User: The target is a PTS EIIB type-2 domain-containing protein from Bacilli: MKTLMVVCGSGVATSTVVTGKIKNWLADEGFDGQVKMLQSKISDEVNHIDDYDAVVSTTLVPDNVKDKVINGVPLLTGMNTQAVYDQITEKLELK

The starting minibinder is: SDEDLSDEELGERIFKAFQKHARKYAKKNGIKDFEKWVKTLNADDIAEIFKDGGDEELAELFIKN

In silico complex, binder last:
């Protein structure tokens, strides 16, 4: 079971939207049984990024973790969404 | 769940607002390759685009912690 953490600022609104889109894509691809989706605030997770198999963010992250975090903004804008899904597939090692 | 229905509506609002405001913003600022430019945007950039378009409520979703 792989873990995918979705982080946002102080609210959960954008991370919830992104989580829903990722869940739908995982189901469409047949991966939903392999991935546990988690949601949290970046302030709670900045020192725990390595605890998850993948991390997606809808807000700015500190520079020291930005190379470890997938930018989820394309899933909100609807532009270049496949790039996000490709990074998730690679990080989680999905077939 | 009831939260998923509200979140689906929010997602649609964000998507549609971005399409409208980002194209206007790009034209105003002389952006010539829209799709390439969109790939460079972070959450702060999206907030600025929404503010420029008058959607301060949506802008807040991208910058407020």
């Amino acid at each position: 079971m792989k873990t995918l953490m979705v982080v946002c600022g102080s609210g959960v609104a954008t991370s919830t939207v992104v989580t829903g889109k990722i869940k739908n894509w995982l189901a469409d691809e047949g991966f939903d049984g392999q991935v546990k989706m988690l949601q949290s605030k970046i302030s709670d997770e900045v020192n725990h990024i390595d605890d998850y198999d993948a991390v997606v963010s809808t807000t700015l992250v500190p520079d020291n973790v930005k190379d470890k975090v997938i930018n989820g903004v394309p899933l909100l804008t609807g532009m270049n969404t496949q790039a996000v899904y490709d990074q998730i597939t690679e990080k989680l090692e999905l077939k | 769940s009831d939260e998923d229905l509200s979140d689906e509506e929010l997602g649609e609002r964000i998507f549609k607002a971005f399409q409208k405001h980002a194209r206007k913003y790009a034209k105003k600022n002389g952006i010539k390759d829209f799709e390439k430019w969109v790939k460079t945007l972070n959450a702060d950039d999206i907030a600025e685009i929404f503010k420029d378009g008058g959607d301060e409520e949506l802008a807040e979703l991208f910058i407020k912690n």

Where do they meet?

Expert: Binder helices 1 and 2 cover the target's stretch from Leu76 to Asn80, with helix 1 also reaching target Thr16 and Val17. Other parts of the binder meet target Leu60, Val73 and Leu76. All structures and binding effects here are computed, and only experiments could confirm them.

User: The first round is K64N. Binder Lys64, in helix 4, grazes target Gly9 and Ser10. What happens?

Expert: Computed binding holds steady, so the starting design stays. Asn64 brushes the same loop, suggesting that neither side chain contributes much in this setting.

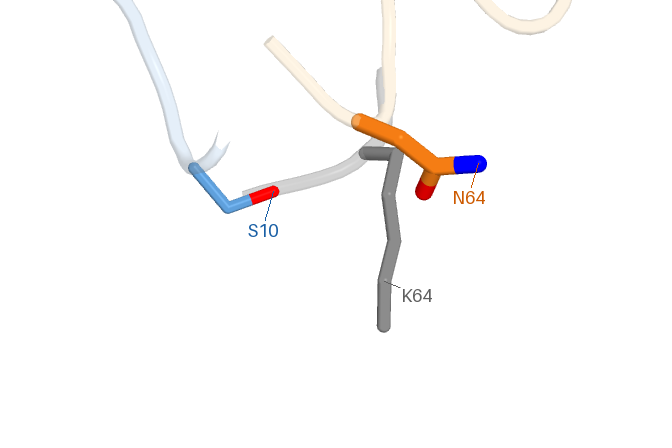
K64N is shown near target Ser10, with the old side chain gray, the new one orange and target residues blue. In every panel, a dashed line is a polar contact in that particular model; the text counts only contacts that most of the models share.

User: What about F15L? Binder Phe15, in helix 1, rests against target Thr77 and Gly78.

Expert: The calculation has no real preference, and the replacement is not kept. Leu15 lies against target Gly78 alone, so the ring's contact with Thr77 seems to offer little net benefit.

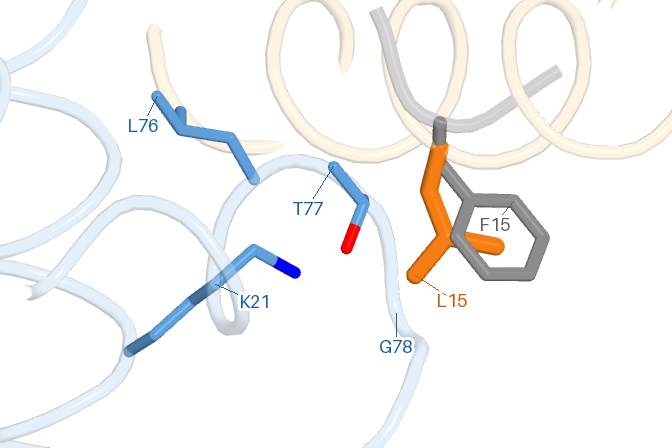
F15L is shown with target Lys21, Leu76, Thr77 and Gly78.

User: And V38Y, where binder Val38 in helix 2 sits against target Met79?

Expert: It is predicted to impair binding. No reliable pose emerges, so the new contacts are unknown, though tyrosine may be too large for the space valine fills.

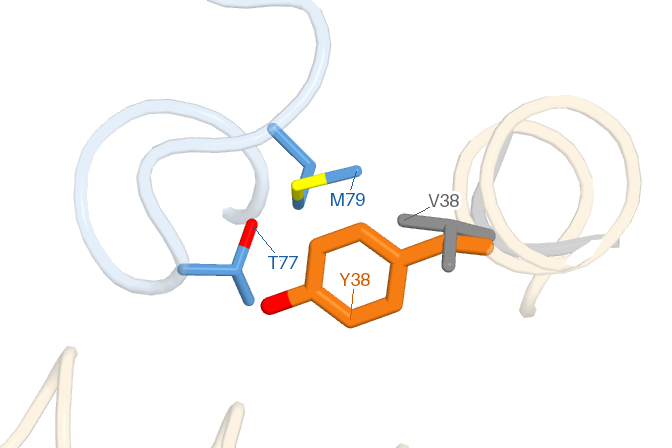
V38Y is overlaid on the earlier pose, beside target Thr77 and Met79.

User: F15S replaces the binder ring lying against target Thr77 and Gly78. How does it fare?

Expert: Computed binding goes up sharply, making this the best design so far. Ser15 contacts target Thr77, and binder Gln19 gains packing against target Met79. Since leucine makes no difference, a small or polar side chain may be what lets helix 1 settle here.

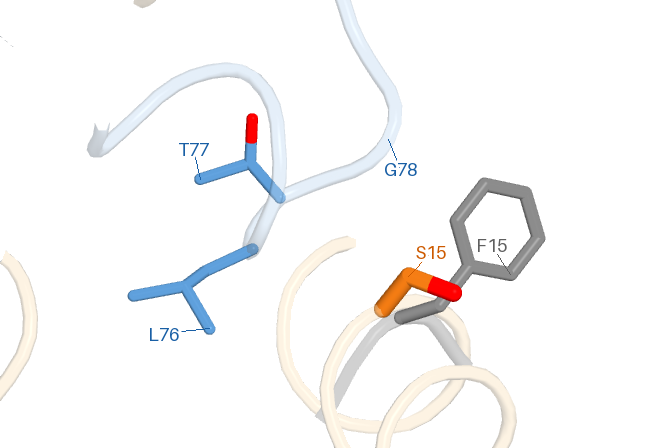
F15S is shown with target Leu76, Thr77 and Gly78.

User: Next come N42D and D55E, both in binder loops. Asn42 touches target Leu60, while Asp55 has no lasting target contact.

Expert: The pair is strongly disfavored by the calculation, and its pose is uncertain. A negative charge beside the hydrophobic leucine could be costly, but neither replacement is tested alone.

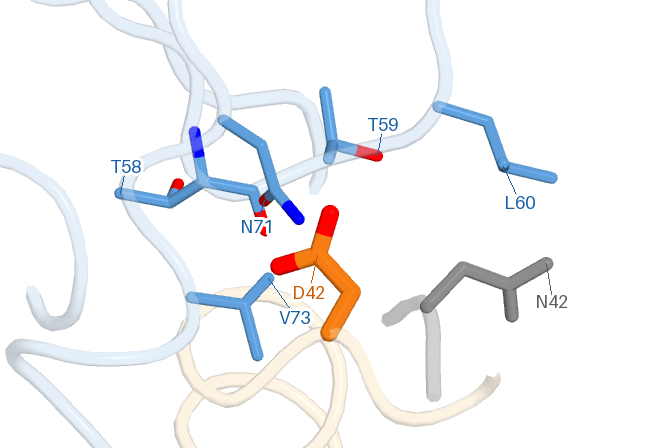
N42D is overlaid on the earlier pose, near target Thr58, Thr59, Leu60, Asn71 and Val73.

User: What does K39Y do? Binder Lys39, in helix 2, lies along target Asn80.

Expert: Computed binding goes down. Tyr39 only skims that asparagine, perhaps because a rigid, neutral ring cannot stand in for a flexible, charged chain.

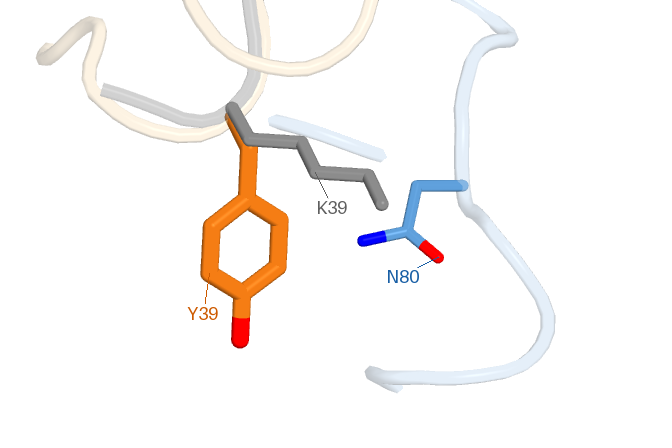
K39Y is shown beside target Asn80.

User: What about I46V with K64N? Binder Ile46, in helix 3, meets target Val73 and Thr77, and binder Lys64 grazes target Gly9.

Expert: Together they are predicted to improve binding, and both join Ser15 in the best design so far. The shorter Val46 only brushes its partners, Asn64 settles against target Thr59, and binder Phe62 loses contact with target Thr14. The binder may be seated a little differently. K64N alone is neutral in the starting design, but that does not tell us which replacement matters here.

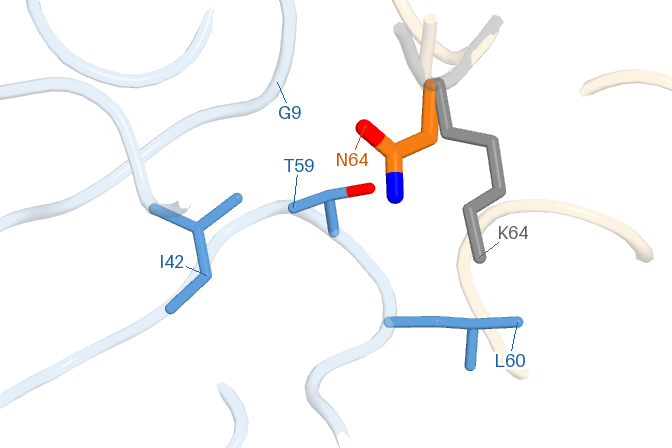
K64N is shown with target Gly9, Ile42, Thr59 and Leu60.

User: And I14F? Binder Ile14, in helix 1, presses against target Leu76.

Expert: The calculation disfavors it. Phe14 reaches target Thr14 and Val17 as well as Leu76, but the pose shifts. Binder Ser15 gains hydrogen bonds to target Lys21 and the Leu76 backbone, and binder Glu35 meets target Met79. Meanwhile, binder Leu10, Lys39 and Asn42 lose their packing. The larger ring seems to gain contacts at its neighbors' expense.

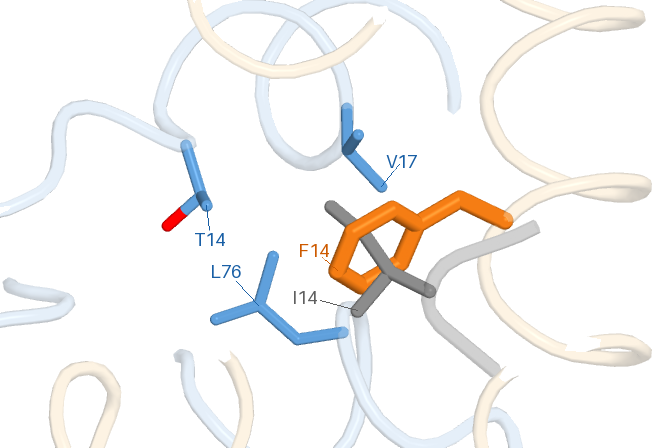
I14F is shown with target Thr14, Val17 and Leu76.

User: This round pairs L10K with L41V. Binder Leu10, in helix 1, rests on target Val17, and binder loop residue Leu41 skims target Asn71 and Val73.

Expert: Predicted binding is about level, so neither is kept. Lys10 only grazes target Val17, Val41 brushes target Val73, and binder Phe62 regains target Thr14. The weakened contacts may be minor, or the gain may offset them.

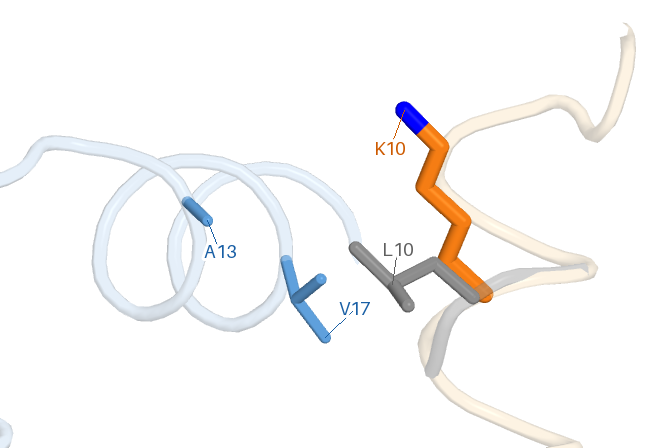
L10K is shown with target Ala13 and Val17.

User: How about F18V, where binder Phe18 in helix 1 covers target Thr77?

Expert: Computed binding goes down steeply. Val18 still meets Thr77, but binder Ile14 loses target Leu76, and binder Ala43 loses target Thr59. New hydrogen bonds from binder Ser15 and packing by binder Phe62 do not compensate. The ring probably supports the surrounding interface in a way valine cannot.

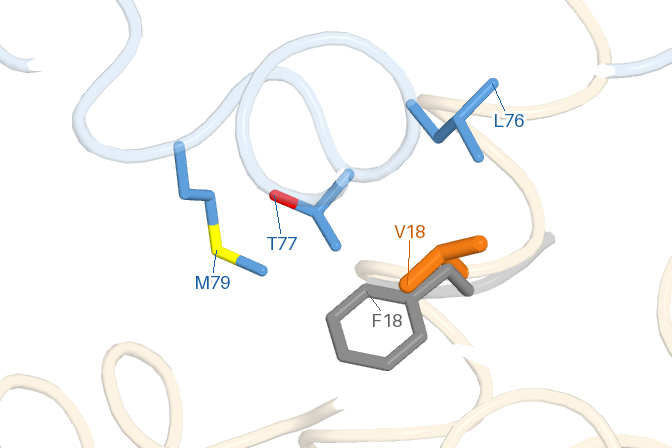
F18V is shown with target Leu76, Thr77 and Met79.

User: Binder Gln19, in helix 1, hydrogen-bonds to the backbone of target Thr77 and touches target Met79. What does Q19S do?

Expert: Computed binding is essentially unchanged, and Gln19 stays. Ser19 lacks the hydrogen bond and hardly reaches Met79, but binder Phe18 now contacts that methionine, which may compensate.

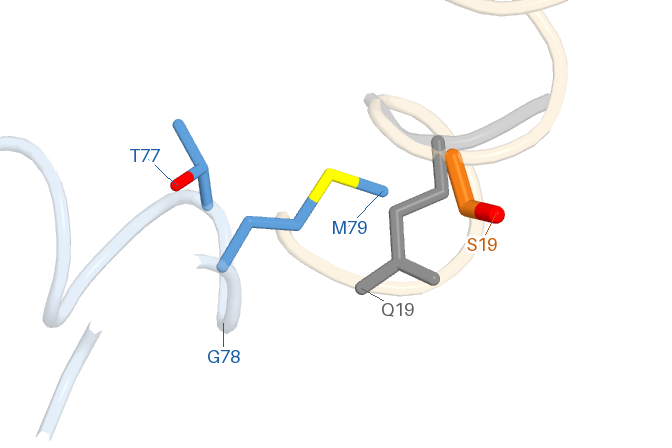
Q19S is shown with target Thr77, Gly78 and Met79.

User: F18Y adds a hydroxyl to the binder ring on target Thr77. What follows?

Expert: That is predicted to impair binding. Tyr18 touches both target Thr77 and Met79, so the contacts do not explain the drop. One possibility is the cost of burying a polar hydroxyl.

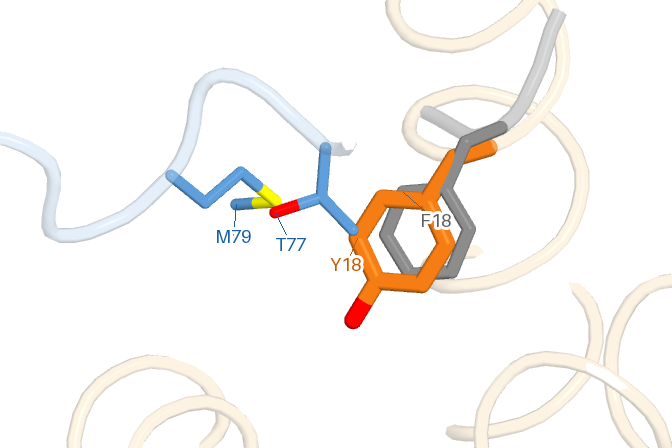
F18Y is shown with target Thr77 and Met79.

User: And K39M, at the binder lysine beside target Asn80?

Expert: It is disfavored by the calculation, although Met39 keeps the contact. With tyrosine also disfavored, lysine's charged, water-compatible tip may matter more than packing alone.

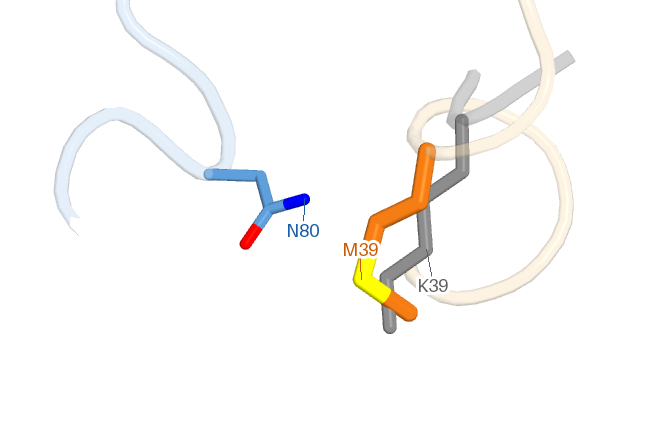
K39M is shown beside target Asn80.

User: What about D2L? Binder Asp2, in the opening loop, has no stable contact with the target.

Expert: Computed binding goes up, and Leu2 joins the best design so far. It makes no lasting target contact either. Elsewhere, the backbone of binder Asn64 gains a hydrogen bond to target Ser10, while binder Ala43 loses target Thr59. The effect appears indirect, and its cause is unclear.

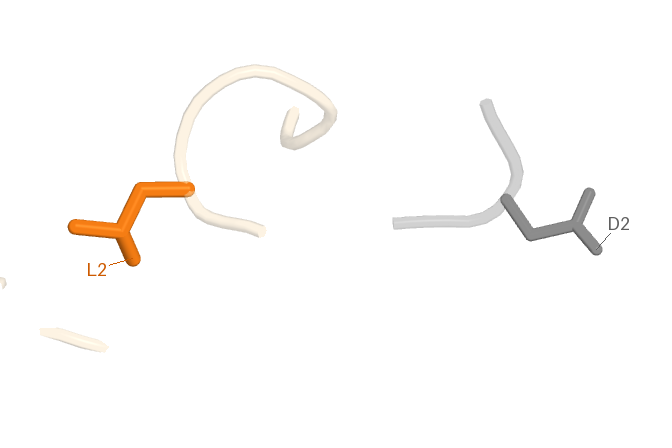
D2L is shown with the old binder overlaid on the new pose and no target residue near enough to draw.

User: Next is F62L. Binder Phe62, in helix 4, lies against target Thr14 and Leu76.

Expert: This is predicted to impair binding severely. Leu62 scarcely reaches either partner, and binder Gln19 loses its hydrogen bond and its packing. New contacts, including binder Leu61 with target Ala13, do not make up for this. Bridging the two target helices probably takes the ring's reach.

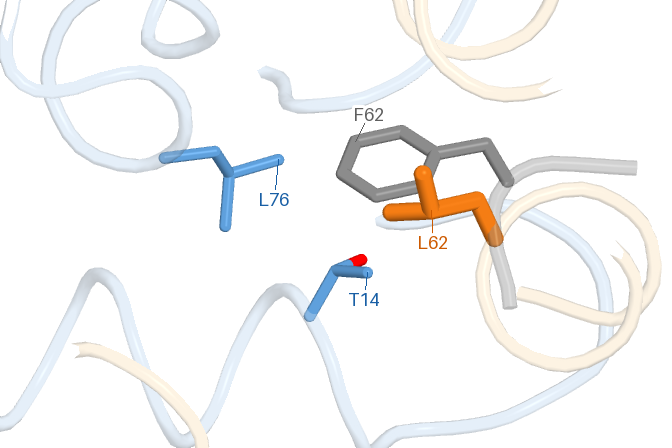
F62L is shown with target Thr14 and Leu76.

User: How does Q19Y fare, given binder Gln19's contacts with the target's Thr77 backbone and Met79?

Expert: Computed binding goes down. Tyr19 loses the hydrogen bond and only grazes Met79, which binder Phe18 now contacts. Binder Asn64 also loses its bond to target Ser10. Serine gives up the Thr77 bond without penalty, so tyrosine's bulk is the likelier problem.

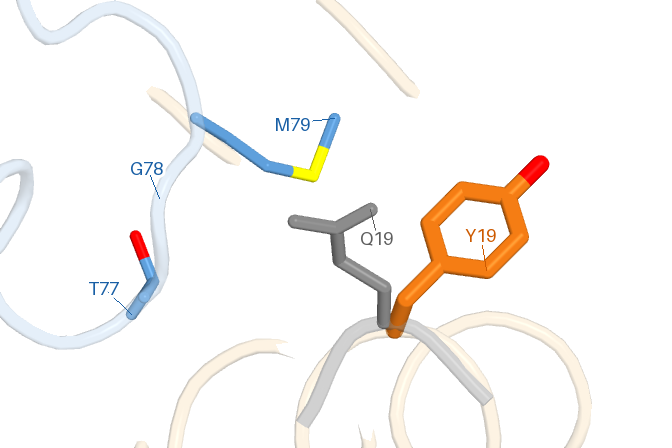
Q19Y is shown with target Thr77, Gly78 and Met79.

User: And G11N? Binder Gly11, in helix 1, lightly touches target Val17, Lys21 and Leu76.

Expert: The calculation strongly disfavors it. Asn11 presses against target Val17 and Lys21, and some packing appears elsewhere, but the hydrogen bonds from binder Gln19 to target Thr77 and binder Asn64 to target Ser10 disappear. Glycine probably permits a close approach that asparagine obstructs.

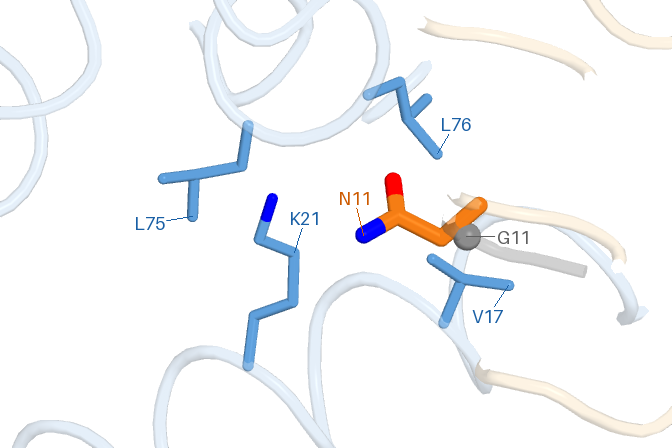
G11N is shown with target Val17, Lys21, Leu75 and Leu76.

User: What about S15L with D44L? Binder Ser15 now skims target Leu76, Thr77 and Gly78, and binder Asp44, in helix 3, meets target Leu60.

Expert: The pair is predicted to impair binding. Leu15 contacts target Gly78 and Leu44 keeps target Leu60, while binder Phe18 and Ala43 gain packing. Renewed bulk at position 15 would fit the earlier rounds as a cause, but D44L may contribute too.

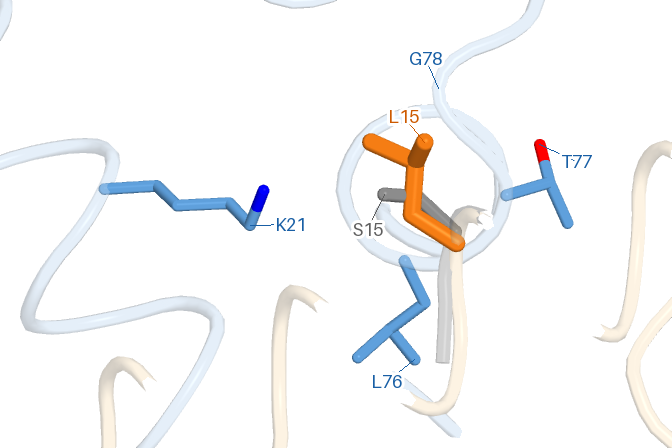
S15L is shown with target Lys21, Leu76, Thr77 and Gly78.

User: Which design is best overall?

Expert: The one carrying D2L, F15S, I46V and K64N. Its computed binding is far above the start's, and its interface is confidently predicted.

Its sequence is: SLEDLSDEELGERISKAFQKHARKYAKKNGIKDFEKWVKTLNADDVAEIFKDGGDEELAELFINN

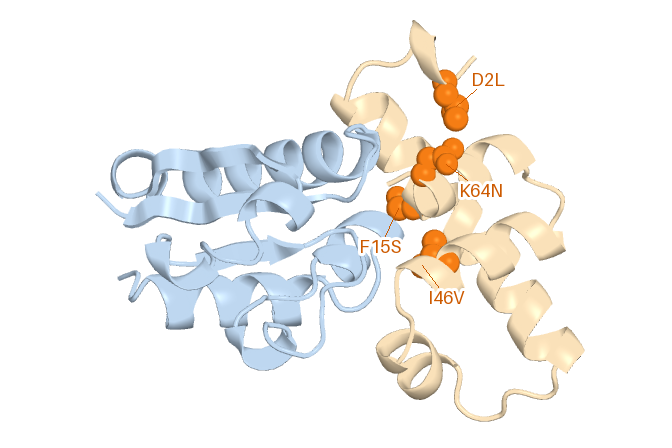
The final complex shows the target in pale blue and the binder in pale orange, with side chains changed from the start as orange spheres.

User: What does this target want from a binder?

Expert: The predictions favor well-fitted hydrophobic side chains around target Leu76, Thr77 and Met79. On the binder, that means phenylalanine at 18 and 62, isoleucine at 14 and valine at 38, with Phe34 also covering the methionine. They favor small residues where helix 1 comes close, namely Gly11 and Ser15, and lysine at 39 beside target Asn80.

Modelled hydrogen bonds link binder Gln19 to target Thr77, binder Asn64 to target Ser10 and Gly11, and binder Asn65 to target Thr58, although serine is tolerated at 19. Binder Val46 and Asn64 are favored as a pair, and Leu2 for unclear reasons.

The predictions argue against aromatic rings at binder positions 14, 19, 38 and 39, added bulk at 11 or 15, methionine at 39, tyrosine at 18, the N42D and D55E pair, and especially trading the ring at 18 or 62 for a smaller side chain.